Biochemist: A leucine on a helix, with loops nearby, marks this site on a Bet v I/Major latex protein domain-containing protein from Mesangiospermae. The binder is a nanobody, numbered sequentially along its chain.

The target is: MNLKHNLSFLLYIQVIFISTFSPKHTLCSNPLYTFFPFIKIKDLTMGKLEVEVETKSSPDKLWGTIKETPTLFPKIFPDRYKSVEVLEGDGASVGSVLLMKYHETTPGVTFSKERIDEADNANKSLAYTVIEGEILALYPTFNAKLQVVPKGDGSLVKWSLEYEKASEEVPEPTFIKEFATQTFTGLDAHIQKA

The starting nanobody is: QVQLVETGGGSVQAGDSLTLSCAASERKISFYRMGWYRQVPGKEREPVAALRGAGSSANYADSVEGRFTISRDNAKNTMYLRMSSLKPEDTAVYYCAAAWLFSPTDEYEYWGQGTQVTVSS

Structure prediction before any mutation:
């Protein structure tokens, strides 16, 4: 059972947990809608982060490496990952679930379970959801997408996160931008040594 | 901001057990990395035990591993330190500490006032 979608999934899941459940605006009272008193507070806790990472590797090589994440990520990032395990599905279909186990030195997380929601080899894009893990205590809804596009002789990785905070005082997950940058930069460096 | 209050300290004999509580208010403890530190007068605070995430995964100082157990009860919004086989060298003021779960630093930002543990020979 092979996991083409799971390869792309692991790269972002180390950083982010995502649900494709997109909260619709629900009417509730709140101070931001002076004439719509029934807007729910959850709509006001939604946020979005984006990061773009330039790489020297071609789109095909980078996408191919992303798809080999379960075999490569523990090797490329031995200080981050203990293991990656397929829990559900054939690993190639939407609905497949992975268990990420993080190295003991990784602050804040010990594991995550992540589901593939969309995968598109032609466009080199992936969408995925976190369904279990410590991050859900702060961000009960997280949707990630990535796409690899050409840029010059290399690639641009467009990564985005849509999230819901558990409450207003929860900080924006800005730690994820640097973590994602380090991930794609590390993959690029691995490819360039080969 | 999360407010932390330690209770359960006291005087005991070597070999005894004691359980400390860290009650949190204003915020859910599931939002934080949390741990226990201790300080002997004239020395720096030292780590004792830490929860890695919102669950029960934990790290311990070598001097307490096997004797101390850190845990949390999210429903009671309380963290615990169960200390068994206590030794005179465990005598210290014990502090609970917290930081946002995904803070980019390992520094704890929120501290309790501390509770004294005294272990007699």
């Amino acid at each position: 059972m092979n996991l083409k979608h799971n390869l792309s999934f692991l790269l972002y899941i180390q950083v982010i947990f995502i649900s494709t459940f997109s909260p619709k605006h629900t009417l509730c009272s709140n101070p931001l809608y002076t004439f719509f008193p029934f807007i729910k507070i959850k709509d006001l806790t939604m946020g979005k982060l984006e990061v773009e990472v330039e790489t020297k590797s071609s789109p095909d090589k980078l996408w191919g490496t992303i798809k080999e994440t379960p075999t490569l990520f523990p090797k490329i990032f031995p200080d981050r990952y203990k293991s990656v395990e397929v829990l559900e599905g054939d690993g190639a279909s939407v609905g497949s679930v992975l268990l990420m186990k993080y190295h003991e030195t990784t602050p804040g997380v010990t594991f995550s379970k992540e589901r593939i929601d969309e995968a598109d080899n032609a466009n080199k894009s992936l969408a995925y959801t976190v369904i279990e893990g410590e991050i859900l205590a702060l961000y009960p809804t997280f949707n990630a997408k990535l796409q690899v596009v050409p840029k010059g002789d290399g690639s641009l990785v467009k990564w985005s996160l849509e999230y819901e905070k558990a409450s207003e005082e929860v900080p924006e997950p800005t730690f994820i931008k640097e973590f994602a940058t380090q991930t794609f930069t590390g993959l690029d460096a691995h490819i360039q040594k080969a | 901001q999360v407010q932390l209050v330690e209770t359960g300290g006291g005087s005991v004999q070597a070999g005894d057990s004691l359980t400390l509580s860290c009650a949190a208010s204003e915020r859910k403890i599931s939002f934080y990395r949390m741990g226990w530190y201790r300080q002997v007068p004239g020395k720096e605070r030292e780590p004792v035990a830490a929860l890695r995430g919102a669950g029960s995964s934990a790290n311990y100082a070598d001097s307490v591993e096997g004797r101390f157990t850190i845990s949390r009860d999210n429903a009671k919004n309380t963290m615990y330190l169960r200390m068994s086989s206590l030794k005179p060298e465990d005598t210290a003021v014990y502090y609970c500490a917290a930081a946002w779960l995904f803070s980019p630093t390992d520094e704890y930002e929120y501290w309790g006032q501390g509770t004294q543990v005294t272990v007699s020979s």

Structural biologist: That leucine is the target's L138, and the binder's F31, L101 and F102 all rest against it. Every structure and effect on binding here is computed, with an interface score standing in for experiment.

Biochemist: What do the binder swaps F31Y and F102L do?

Structural biologist: The variant ranks better and becomes the current lead. In CDR1, Y31 keeps the target's L138, A166 and V170, loses E169 and gains a hydrogen bond to S167. In CDR3, the smaller L102 stays on the target's I135, L138 and Y139, trading G108, V109 and F175 for F9 and I13. The pose shifts, and binder P104 reaches target F175. Either swap could be responsible.

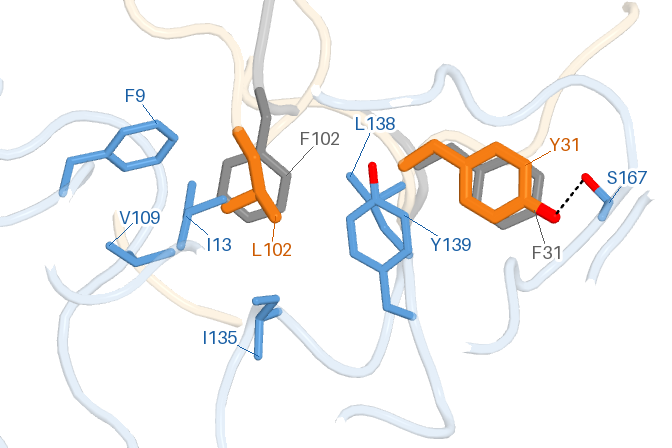
F102L and F31Y, old side chains gray and new ones orange, with target residues including L138, Y139 and S167 in blue. In every panel, a dashed line is a polar contact in that particular model; the discussion ignores those that don't recur across predictions.

Biochemist: And Y31F, L101Y and P104V on top of that?

Structural biologist: That ranks far worse, with no reliable placement on the target. Phenylalanine lacks the hydroxyl for target S167, and tyrosine may be too bulky where L101 meets the target's G108, E134 and L138.

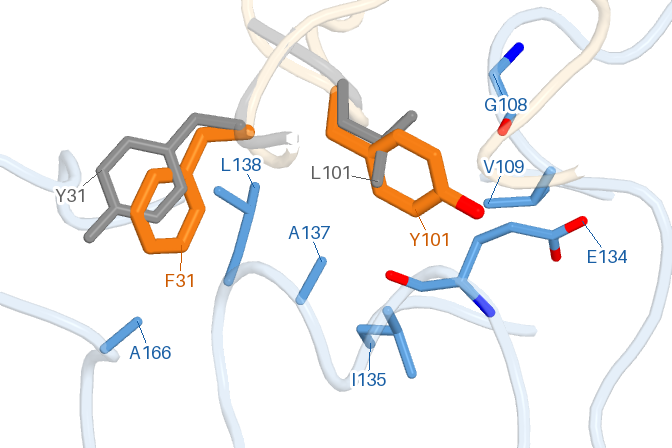
Y31F and L101Y laid onto the earlier design's pose, near target G108, E134 and L138.

Biochemist: What about E26Y, W100F and T105L?

Structural biologist: The variant is far inferior by the score, and its docking is uncertain. Of these positions, only W100 has steady partners in the current lead: the target's L138, E169, V170 and P171. A smaller ring might cover them less well.

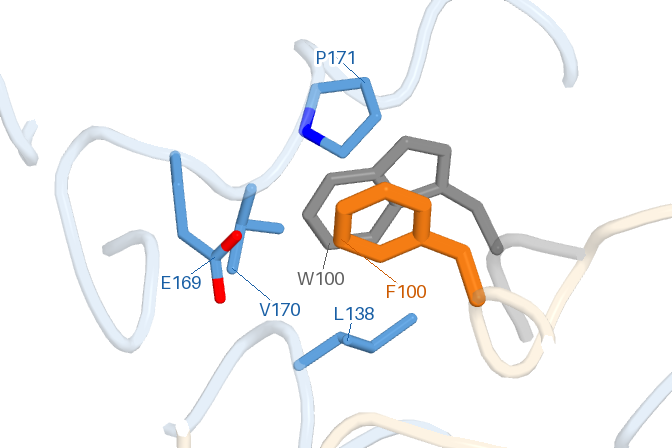
W100F beside target L138, E169, V170 and P171.

Biochemist: How do L101F and S103N fare?

Structural biologist: They rank far worse, and no dependable complex emerges. Binder S103 has no regular partner, so I suspect the aromatic ring at 101, though it isn't tested alone.

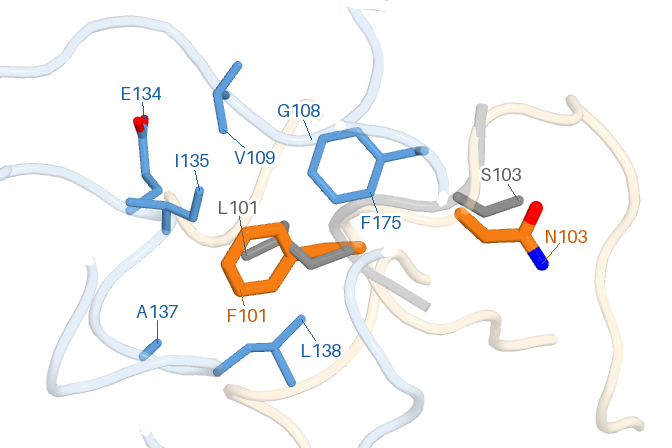
L101F and S103N near target G108, E134, L138 and F175.

Biochemist: What happens with S30V, L102I and D106N?

Structural biologist: This one is superior by the score, so all three carry forward. V30 turns a glancing contact with target A137 into nonpolar packing. The pose shifts: I102 keeps the target's L138 and Y139, leaves F9, I13 and I135, and picks up F175, which binder P104 loses. Position 106 only grazes the target before and after. A closer hydrophobic fit is plausible, but I can't divide the credit.

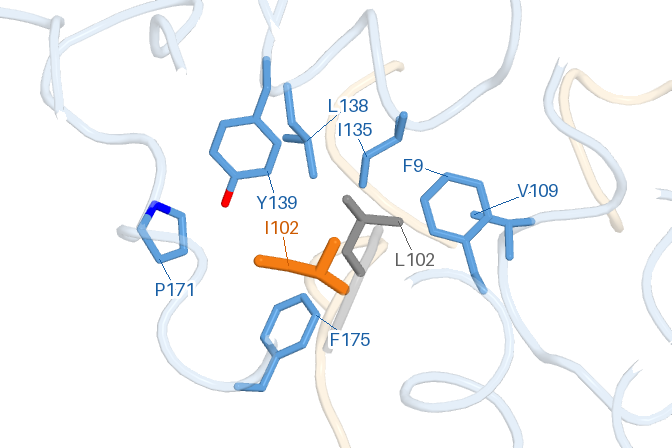
L102I among target I135, L138, Y139 and F175.

Biochemist: And S56G with Y108F?

Structural biologist: The pair ranks worse. Neither binder position has a lasting target contact, before or after. Binder I102 gains target I135, but the contacts don't explain the drop.

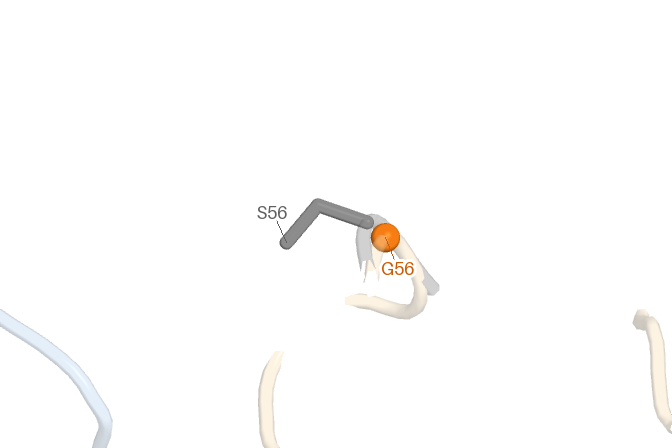
S56G, with no target residue close enough to draw.

Biochemist: What of R33P, L101Y and N106D?

Structural biologist: Far inferior by the score, with no trustworthy pose. R33 lies against the target's P107 and G108; proline would remove that reach and could distort the backbone. Position 101 again receives a ring, while N106 has only faint contacts to lose.

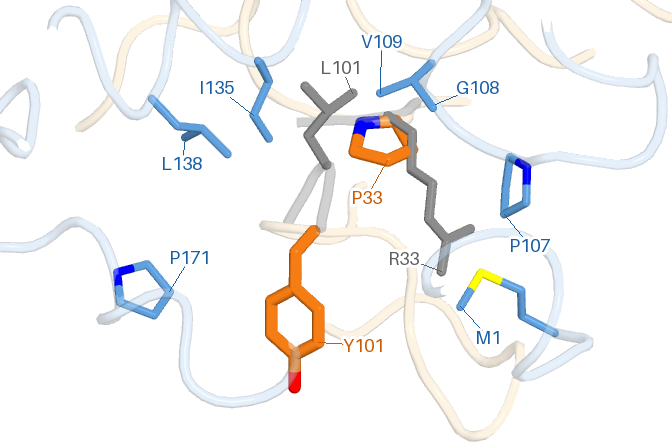
L101Y and R33P laid onto the earlier design's pose, near target P107, G108 and L138.

Biochemist: Where do A99V and Y108F land?

Structural biologist: About level with the current lead, which stays. Neither position engages the target steadily in either form, though binder I102 gains target P171.

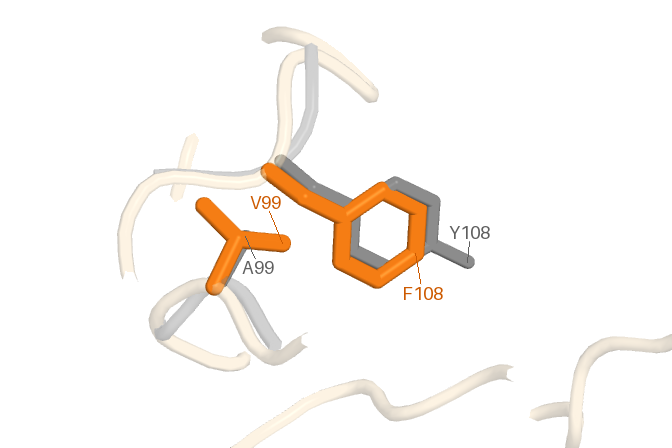
A99V and Y108F, with no target residue near enough to show.

Biochemist: How about A54G, S56G and A99V?

Structural biologist: Together they rank better, and this is now the current lead. In CDR2, A54 only brushes target E134, whereas G54 makes a backbone hydrogen bond to it. Losing the methyl may let the loop approach. Positions 56 and 99 still have no steady partners, so G54 is the likeliest contributor, though not an isolated one. Meanwhile, binder W100 loses target L138 and E169, and binder L101 loses target G108.

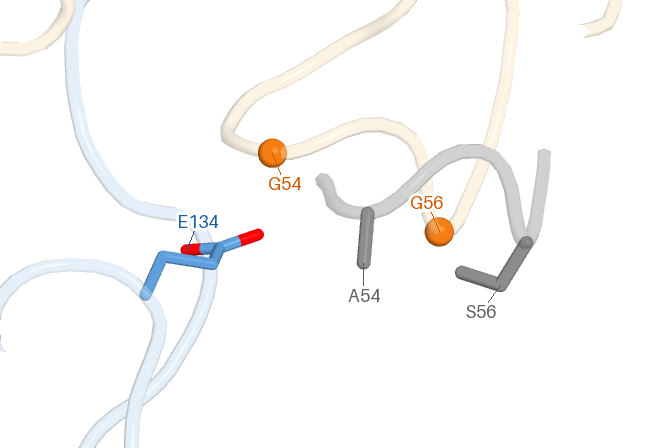
A54G and S56G with target E134.

Biochemist: What comes of G55S, L101A and T105L?

Structural biologist: The variant ranks far worse and cannot be placed with confidence. G55 and T105 merely skim the target, but L101 sits against its V109, E134 and L138. Alanine is probably too short to fill that space.

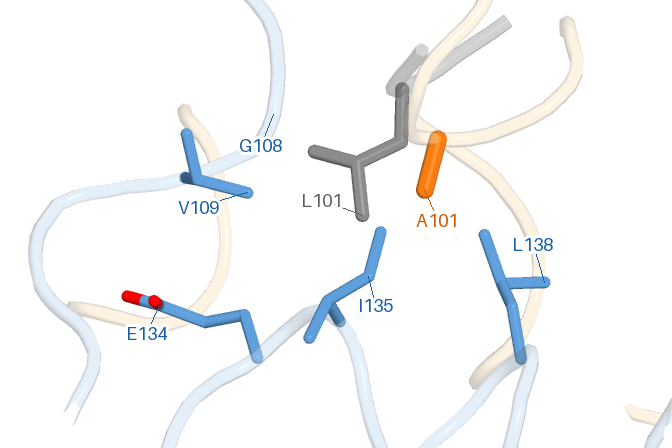
L101A beside target V109, E134 and L138.

Biochemist: And Y31F with G54A?

Structural biologist: By the score, that is far inferior. F31 keeps the target's L138, A166 and V170 and trades A137 for E169, but the hydrogen bond to S167 goes. A54 loses the backbone bond to target E134, and binder L101 moves from target V109 to G108. With so much packing intact, I infer that one or both hydrogen bonds matter.

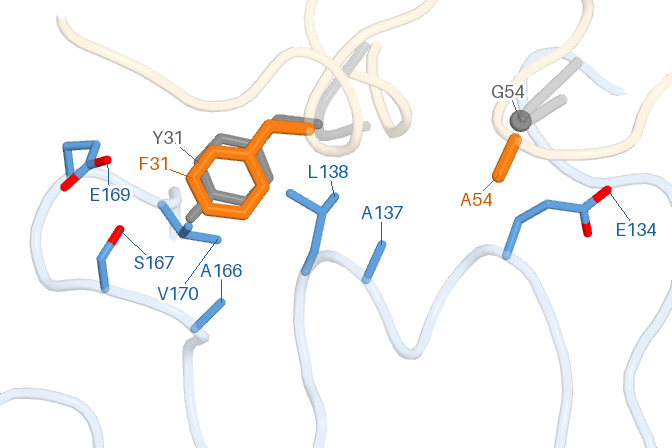
Y31F and G54A with target E134, L138 and S167.

Biochemist: What do R27Y, R33S and G54H give?

Structural biologist: A far worse ranking, and no settled pose. The swaps remove the arginines lying on the target's E169 and on P107 and G108, and add bulk where G54 meets target E134. Any of these could contribute.

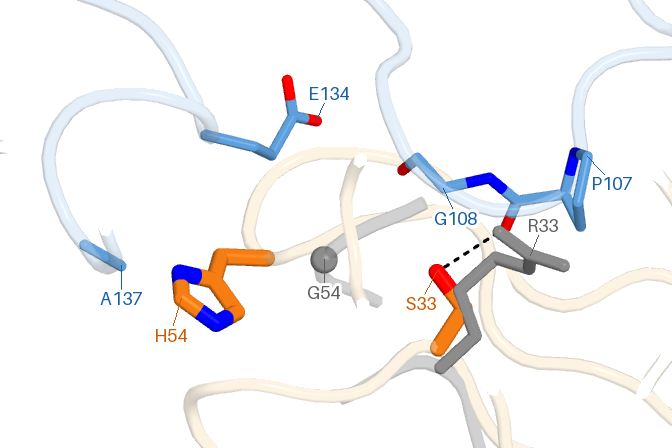
R33S and G54H near target P107, G108, E134 and A137.

Biochemist: How do Y31I, G54H and L101I compare?

Structural biologist: They rank far worse. I31 keeps the target's A137 and L138 but loses A166, S167 and V170. H54 leans on target E134 without the hydrogen bond, and I101 exchanges target V109 for G108. Binder W100 regains target L138 and E169, apparently without compensating.

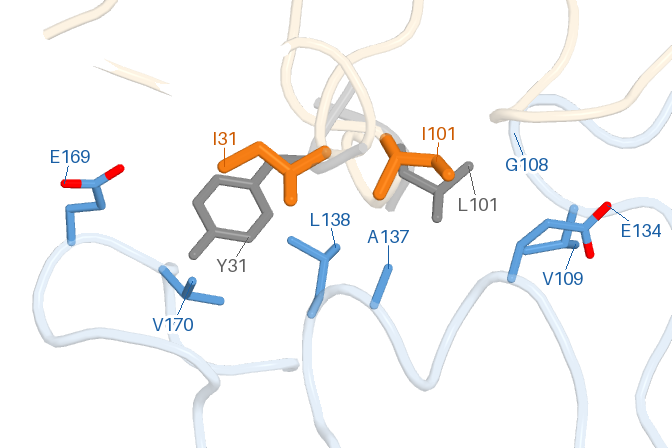
Y31I and L101I near target E134, A137, L138 and V170.

Biochemist: And R27K, Y31S and G54Q?

Structural biologist: This variant is far inferior by the score. K27 forms a salt bridge with target E169, where the current lead's R27 only packs, and binder W100 and L101 recover earlier contacts. But S31 retains just target L138, and Q54 replaces the bond to target E134 with packing. Serine's hydroxyl presumably cannot reach target S167 as tyrosine's does.

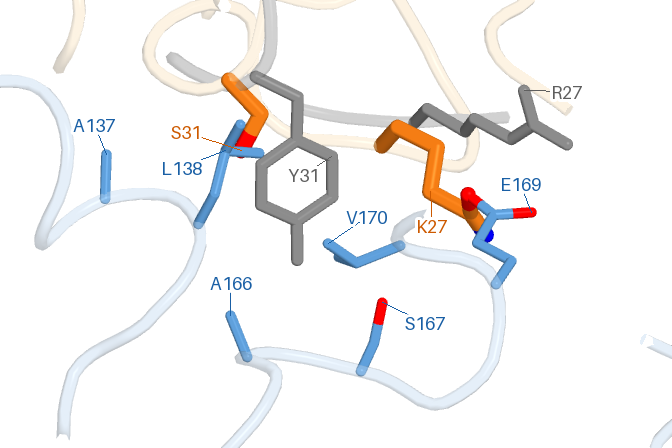
Y31S and R27K with target L138, S167 and E169.

Biochemist: What about Y31I, G54N and L101M?

Structural biologist: It ranks far worse. I31 again holds only the target's A137 and L138. N54 leaves target E134 for V109 and T110, hydrogen-bonding to the V109 backbone, and M101 trades target V109 for G108 and I135. The pose shifts: binder W100 regains target L138 and E169, but binder R33 and R52 lose target G108 and E104, respectively. The new contacts seem a poor substitute for the old.

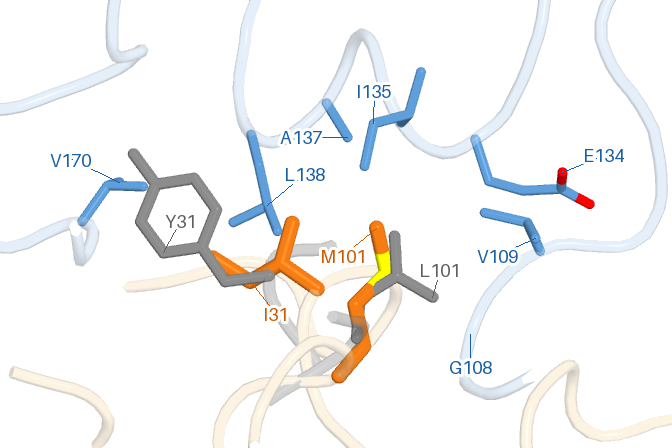
L101M and Y31I near target G108, I135, A137 and L138.

Biochemist: Which design is best overall?

Structural biologist: The one carrying S30V, F31Y, A54G, S56G, A99V, F102I and D106N. It ranks far better than the start, and its interface is predicted with confidence.

Its sequence is: QVQLVETGGGSVQAGDSLTLSCAASERKIVYYRMGWYRQVPGKEREPVAALRGGGGSANYADSVEGRFTISRDNAKNTMYLRMSSLKPEDTAVYYCAAVWLISPTNEYEYWGQGTQVTVSS

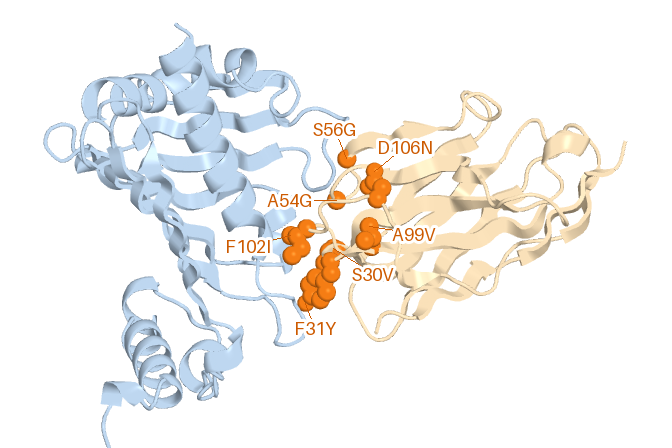
The final complex, target pale blue and binder pale orange, with side chains that differ from the start as orange spheres.

Biochemist: So what does this target want from a binder?

Structural biologist: The predictions favor hydrophobic cover around target L138, with hydrogen bonds at its edges. On the binder, that means tyrosine at 31, whose ring packs while its hydroxyl reaches target S167; leucine at 101; and an aliphatic residue at 102, with isoleucine meeting the target's Y139, P171 and F175. Glycine at 54 allows the backbone bond to target E134, and valine at 30 covers target A137. Around these, binder W100 rests on the target's V170 and P171, and binder R27, R33 and R52 lie along target loops.

The predictions disfavor variants that lose tyrosine at 31, restore a side chain at 54, replace leucine at 101, shrink W100 or remove R33. Those swaps always come with others, so each single preference remains an inference.